Target, a mannitol/fructose-specific phosphotransferase system IIA component (Ntr-type) from Treponema: MVLQQIFSENTIIMNLESESKDELFHEMVQKIVDACPAVDRKAALESLFSREEKMTTGIVYQVAIPHGVMDSIDTACGAVGISKKGIEYGSLDGNAVHYVFMFLFSADDNSGHLKALKELSCLLQKPDFTRKLSDASSPKEVLSLLRDTE

Starting binder, a 94-residue minibinder: GLLTEDEIEAFFLENEEFKELMDEYPPVALIILQDLLDIAEKEVKKLKEESDDSDDSDEEEHEKILREFDSLIENLRELLEEIIEELEEEEEEQ

Modelled complex:
């Protein structure tokens, strides 16, 4: 399970304060940097915006999966955020984003990169996954939902 | 590690799980396709830089590999466009 190695209780944000994509990237990157000191904040933001410029990572069902590829890290790091009020993200379906899965991947591990997104896709296809996220009351509960890929 | 052209094709063209993802949850498939395209384009760039340093005996094999990557990139772009069109049609119906 790659997702369990990427996310921890310290990188789960139960109520995001951001209202826009730019604010969101700064808010979540700060959480990642606090938990993963090897991550350079400026480089992380640059990698996330660089990927986002190619095509929005705001998908459907109020979900976004912002991610960046970094030369300077050996191990993927990430954060999960839940927004009660919603974020103006520029999603494919034009709706606000409420569930955010942010990843910073190592440029040297494309397999881990693709595997993480594939594992997340399996979770997103499960009935009630986003409802369970919105009902979660703690980072531990959110993290336990990420373990249920099989 | 870097993905080879064969690994990208196996993940993508022959992967039944990914085909199901495209049918059931196209927006995530779209994200993965864009990432695969980026990876493939980086590999082509590296191979072209190596070709500039190569000599005669390796040139035919190198050109074959580049043609295979170029074909893969074209296939990835076509599929990306198909999924985008599907998503735009679904949005208009809402």
């Amino acid at each position: 399970m790659v997702l369990q190695q990427i996310f921890s209780e310290n990188t789960i944000i139960m109520n995001l304060e951001s209202e826009s994509k730019d604010e969101l990237f700064h808010e979540m990157v700060q959480k990642i940097v606090d938990a993963c000191p090897a991550v350079d904040r400026k480089a992380a933001l640059e990698s996330l915006f660089s990927r986002e410029e190619k095509m929005t990572t705001g998908i459907v069902y109020q979900v976004a999966i912002p991610h960046g590829v970094m030369d300077s890290i050996d191990t993927a790091c990430g954060a999960v955020g839940i927004s009660k009020k919603g974020i103006e993200y520029g999603s494919l379906d034009g709706n606000a984003v409420h569930y955010v899965f942010m990843f910073l991947f190592s440029a040297d591990d494309n397999s881990g990169h693709l595997k993480a997104l594939k594992e997340l896709s399996c979770l997103l296809q499960k009935p009630d996954f986003t409802r369970k996220l919105s009902d979660a009351s703690s980072p531990k509960e959110v993290l336990s939902l990420l373990r249920d890929t099989e | 590690g870097l993905l080879t052209e064969d690994e990208i094709e196996a993940f993508f063209l022959e992967n039944e799980e990914f085909k199901e993802l495209m049918d059931e949850y196209p927006p995530v498939a779209l994200i993965i396709l864009q990432d695969l395209l980026d990876i493939a384009e980086k590999e082509v760039k590296k191979l072209k830089e190596e070709s500039d340093d190569s000599d005669d005996s390796d040139e035919e094999e190198h050109e074959k590999i580049l043609r295979e990557f170029d074909s893969l990139i074209e296939n990835l772009r076509e599929l990306l466009e198909e999924i985008i069109e599907e998503l735009e049609e679904e949005e208009e119906e809402q």

The site on the target combines a helical face (N110 to Q125), a stretch from R51 to H67, and nearby loops. The binder lays its third helix across it, flanked by contacts from its N-terminal region. All structures and effects here are computed by comparing predicted complexes, and none is measured.

## V28A

The V28A mutant is predicted to engage the target more strongly than the starting design. V28, in the binder's third helix, rests against target S121, whereas alanine only grazes S121 and I59. Binder Y25 gains contact with target I59, so the smaller side chain may let its neighbours settle closer. V28A is carried forward as the running best.

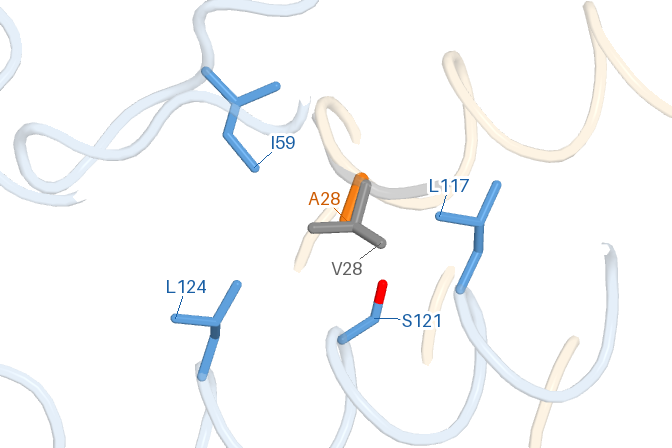
V28A with target I59, L117, S121 and L124, showing the old side chain in gray, the new in orange and target residues in blue. Only one of the repeated predictions is pictured each time, with dashes for its possible hydrogen bonds; a bond that most other predictions lack is treated as absent in the text.

## E24N

E24N leaves predicted affinity about unchanged. Both side chains, in the binder's second helix, only brush target Q125, so the charge seems to matter little here. The substitution is not kept.

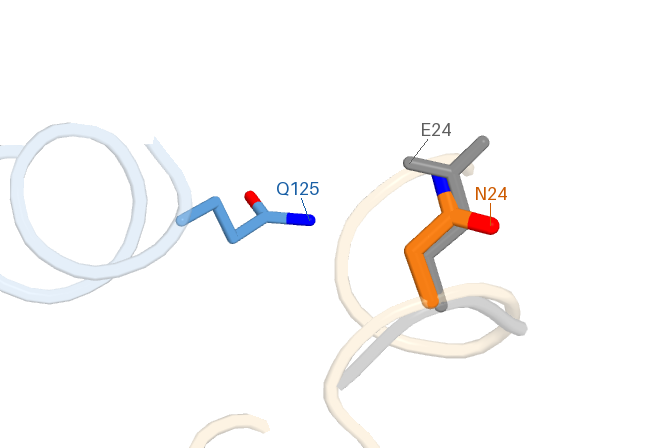
E24N beside target Q125.

## E92A

In modelled binding, the E92A mutant is about level with the running best. Neither glutamate nor alanine at this position in the binder's fourth helix makes a lasting target contact. E92 stays.

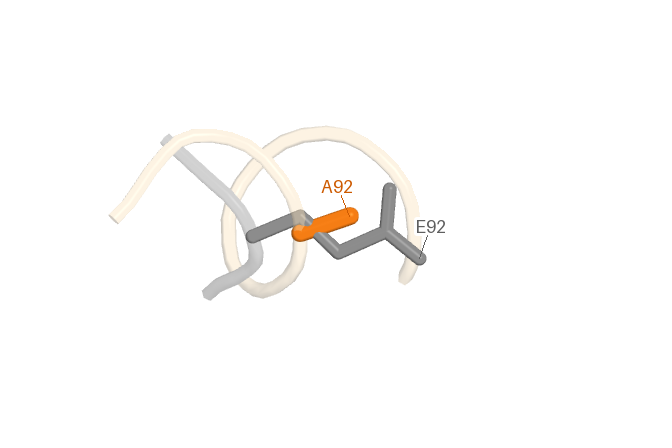
E92A, with no target residue near enough to draw.

## L21F

When L21F is introduced, the predicted complex is much weaker. Binder L21, in the second helix, lies against target S121 and Q125, and phenylalanine touches the same residues. The contacts alone do not explain the loss, though a rigid ring may fit less well. Leucine stays.

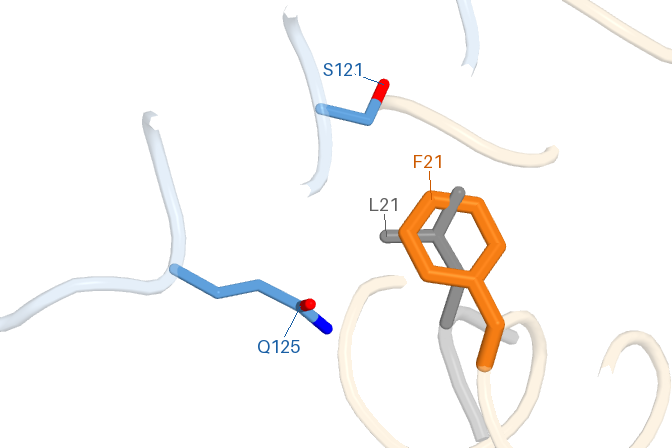
L21F with target S121 and Q125.

## A28R

There is reason to expect that A28R makes binding far weaker. Alanine sits lightly against target I59 and S121, while the arginine mutant yields no reliable bound structure. Together with V28A, this suggests a tight space that suits a small, uncharged side chain. Alanine stays.

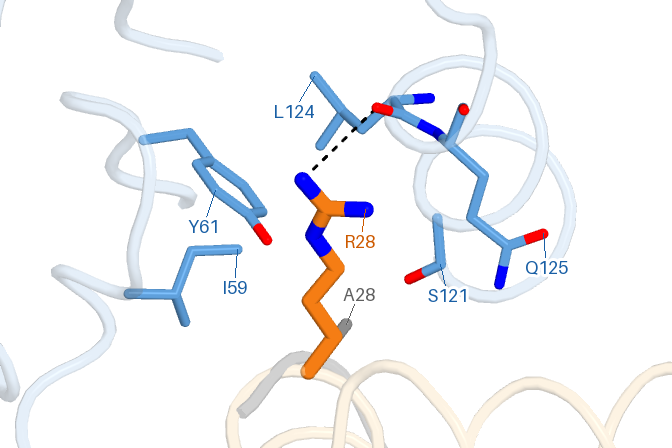
A28R with target I59, Y61, S121, L124 and Q125.

## L21K

Against the running best, the L21K mutant is predicted to bind much more weakly. Leucine covers target S121 and Q125, but with lysine the binder cannot be placed with confidence. A charge may be poorly tolerated in this packed spot, and it is not kept.

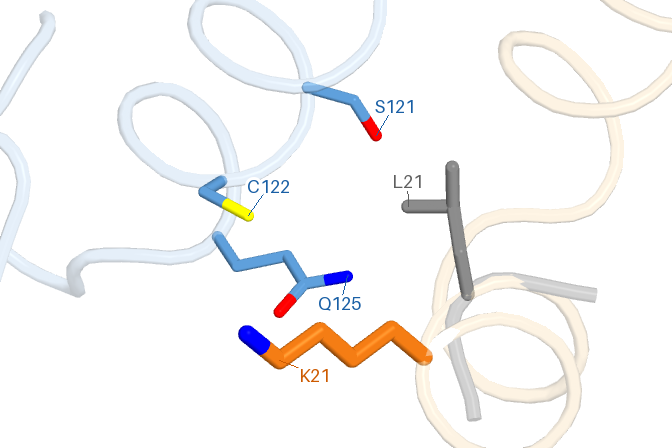
L21K with target S121, C122 and Q125.

## N15Y

The N15Y mutant is modelled as engaging the target far less strongly than the running best. N15, in the loop after the binder's first helix, skims target K118; tyrosine finds no steady partner. Binder L3 also loses target N110, and binder F12 loses target L114, suggesting that the ring displaces the N-terminal segment. It is dropped.

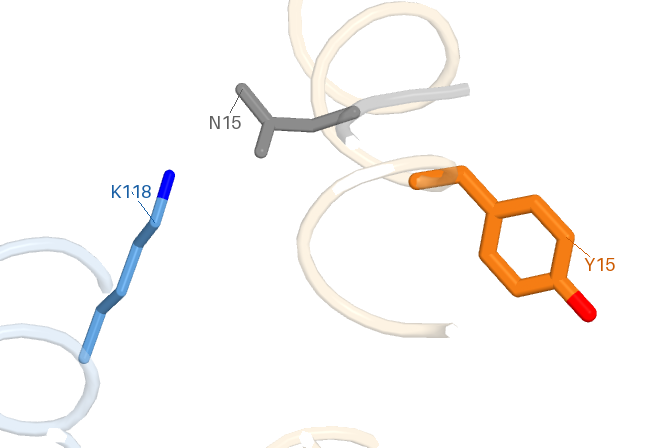
N15Y near target K118.

## I39V

I39V lowers predicted affinity. I39, in the binder's third helix, reaches target N110 and L114, but the shorter valine reaches only N110. Binder Q34 also loses target R51. Binder F11 gains a backbone hydrogen bond to target K118 and binder F12 gains packing there, apparently without making up the loss. Isoleucine stays.

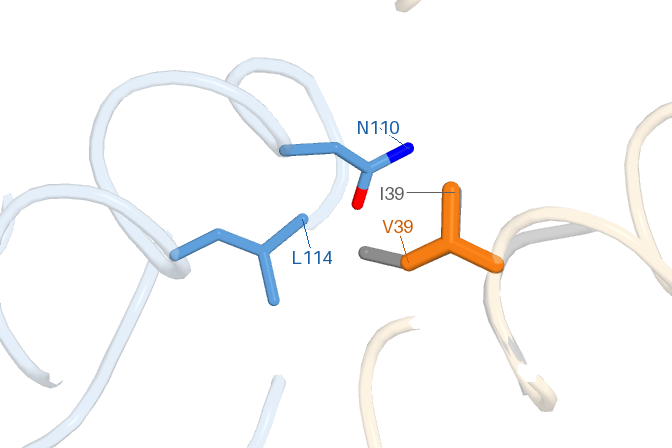
I39V with target N110 and L114.

## L87M

Predicted binding is about the same for the L87M mutant. In the binder's fourth helix, methionine settles against target L92, which leucine only grazes. This peripheral contact brings no clear benefit, and the substitution is not kept.

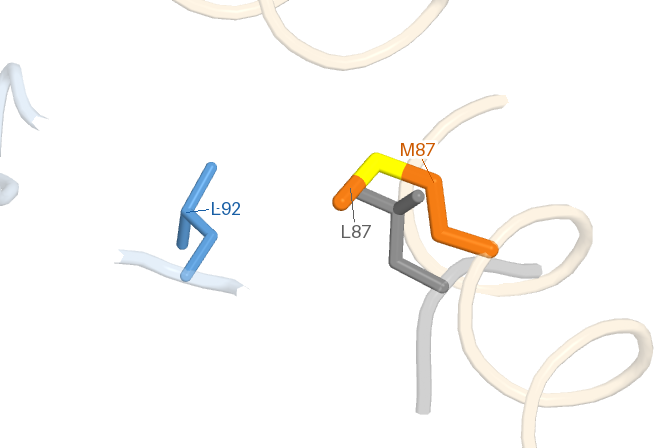
L87M beside target L92.

## D38N

With D38N, the modelled complex is little different. Binder D38, in the third helix, lies against target K54 and forms a salt bridge with it. Asparagine makes a hydrogen bond instead, which seems to serve about as well. D38 stays.

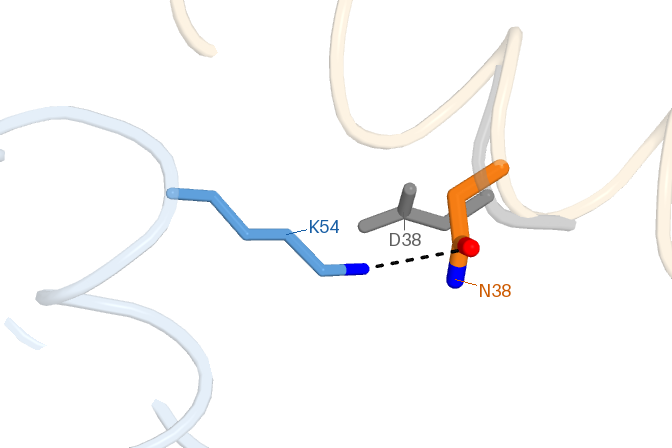
D38N with target K54.

## L21Q

L21Q is expected to make binding much weaker. Leucine's packing against target S121 and Q125 gives way to glancing contacts with K118, S121, C122 and Q125. Binder L36 loses target L114, although binder Y25 gains a hydrogen bond to the backbone of target V60. With aromatic, charged and polar replacements all faring badly, position 21 appears to need leucine's shape as well as its hydrophobicity. Leucine stays.

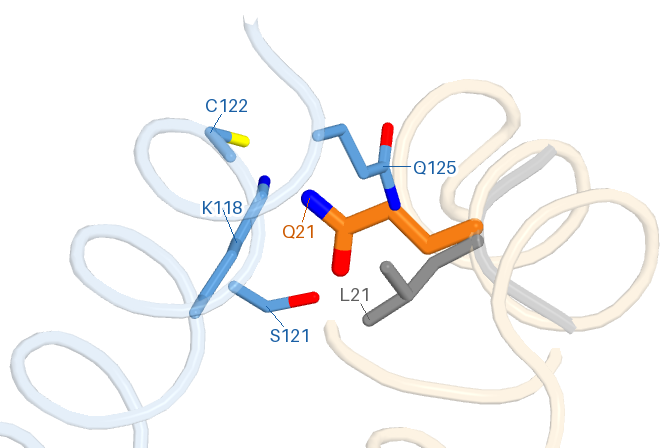
L21Q with target K118, S121, C122 and Q125.

## N15F

Set beside the running best, the N15F mutant is a far weaker predicted binder. Asparagine's light touch on target K118 disappears. As with tyrosine, binder L3 and F12 lose target N110 and L114, and here binder G1 also loses its backbone hydrogen bond to target D108. The shared aromatic ring, rather than tyrosine's hydroxyl, is the likely problem. N15F is dropped.

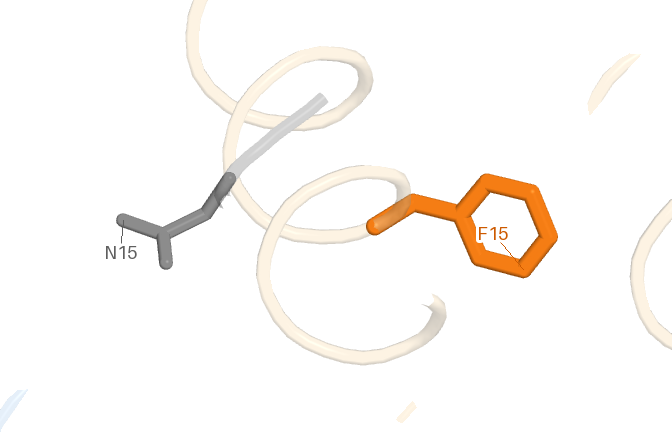
N15F, with the old binder laid onto the new pose and no target residue near enough to draw.

## I39M

The I39M mutant is predicted to engage the target about as strongly as the running best. Methionine keeps isoleucine's contacts with target N110 and L114 and adds H113. Considering valine too, reaching L114 seems to matter, while extra reach adds little. Isoleucine stays.

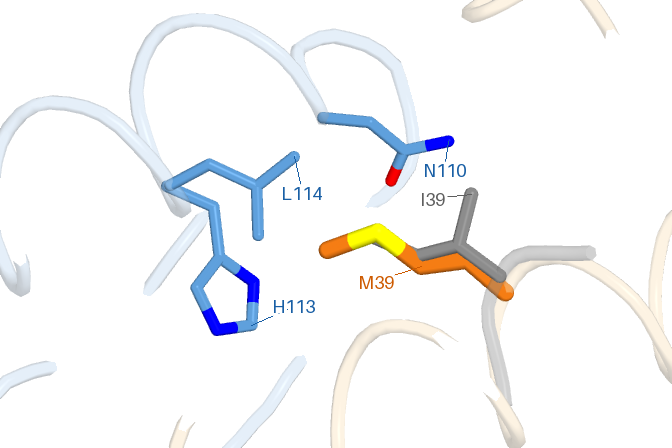
I39M with target N110, H113 and L114.

## D35K

D35K sharply lowers predicted affinity. Binder D35, in the third helix, forms a salt bridge with target R51 and hydrogen bonds with target H67 and H113. The lysine mutant has no dependable modelled arrangement on the target. Reversing the charge probably breaks this network and brings repulsion from R51. Aspartate stays.

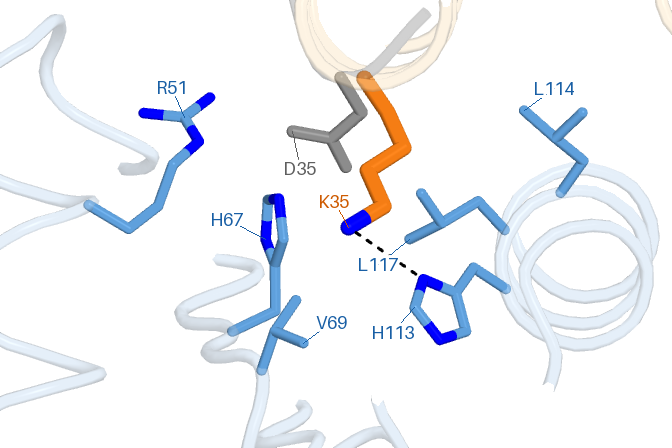
D35K with target R51, H67, V69, H113, L114 and L117.

## L36M

Modelled binding is improved in the L36M mutant. Leucine and methionine, in the binder's third helix, both rest on target L114, so the contacts do not reveal why. The flexible methionine may fit that hydrophobic surface more closely. L36M joins V28A in the running best.

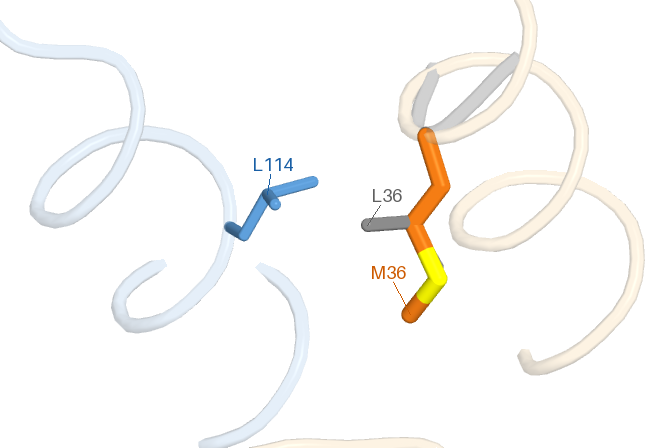
L36M against target L114.

## N15D

When N15D is introduced, the predicted complex is tighter. Where asparagine only skims target K118, aspartate forms a salt bridge with it. The substitution supplies a complementary charge at nearly the same size, without the bulk of the aromatic rings. N15D is carried forward.

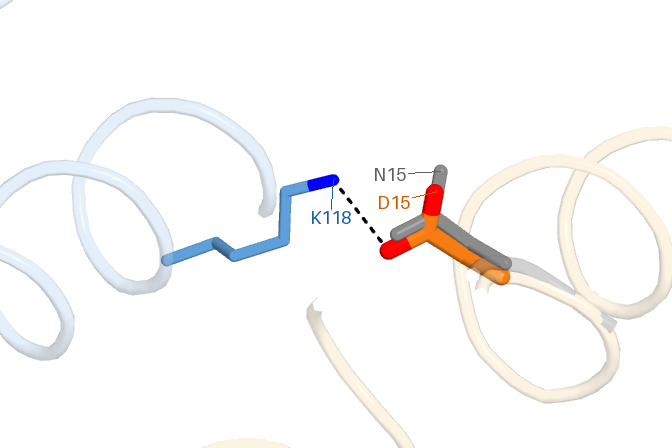
N15D with target K118.

## Y25F

Y25F is expected to make binding neither appreciably stronger nor weaker. In the loop before the binder's third helix, both rings nestle among target I59, V60, Y61, S121, L124 and Q125. The hydroxyl therefore appears dispensable. Tyrosine stays.

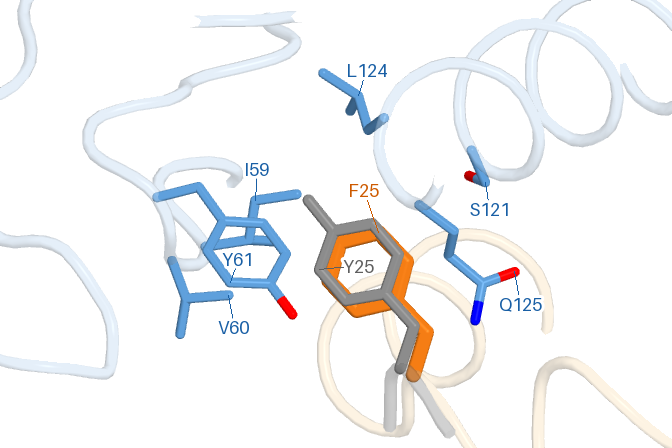
Y25F with target I59, V60, Y61, S121, L124 and Q125.

## The final design

The best design overall carries N15D, V28A and L36M. It is predicted to bind far better than the start, with a confidently modelled interface.

Final binder: GLLTEDEIEAFFLEDEEFKELMDEYPPAALIILQDMLDIAEKEVKKLKEESDDSDDSDEEEHEKILREFDSLIENLRELLEEIIEELEEEEEEQ

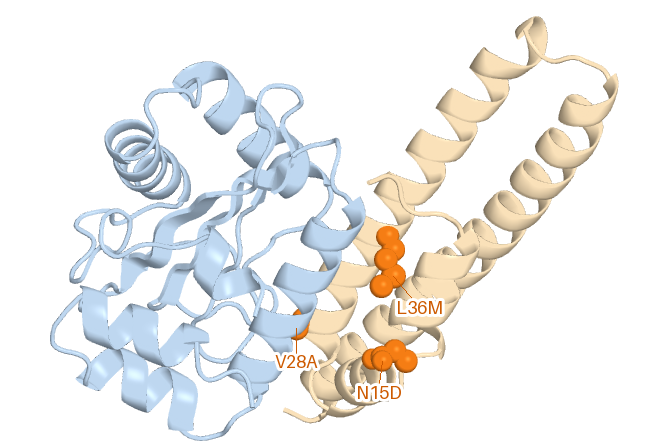
The final complex, with the target in pale blue, the binder in pale orange and side chains that differ from the start as orange spheres.

## What the target wants

The predictions favor acidic side chains facing the target's basic residues. Binder D35 sits among target R51, H67 and H113, while binder D15 and E17 pair with target K118. Opposite target K54, either aspartate or asparagine serves at binder position 38.

Around these, they favor closely fitted hydrophobic groups: leucine at binder position 21 against target S121 and Q125, tyrosine or phenylalanine at 25, and a small alanine at 28. Target L114 is best served by methionine at 36 and isoleucine or methionine at 39. Binder P27, L30, I31 and I32 cover target M55, I59, V60 and L117, though no mutant tests them.

The substitutions to avoid, by prediction, are aromatic rings at binder position 15, phenylalanine, lysine or glutamine at 21, arginine at 28, lysine at 35 and the shorter valine at 39. Those tried at 24, 87 and 92 make little difference.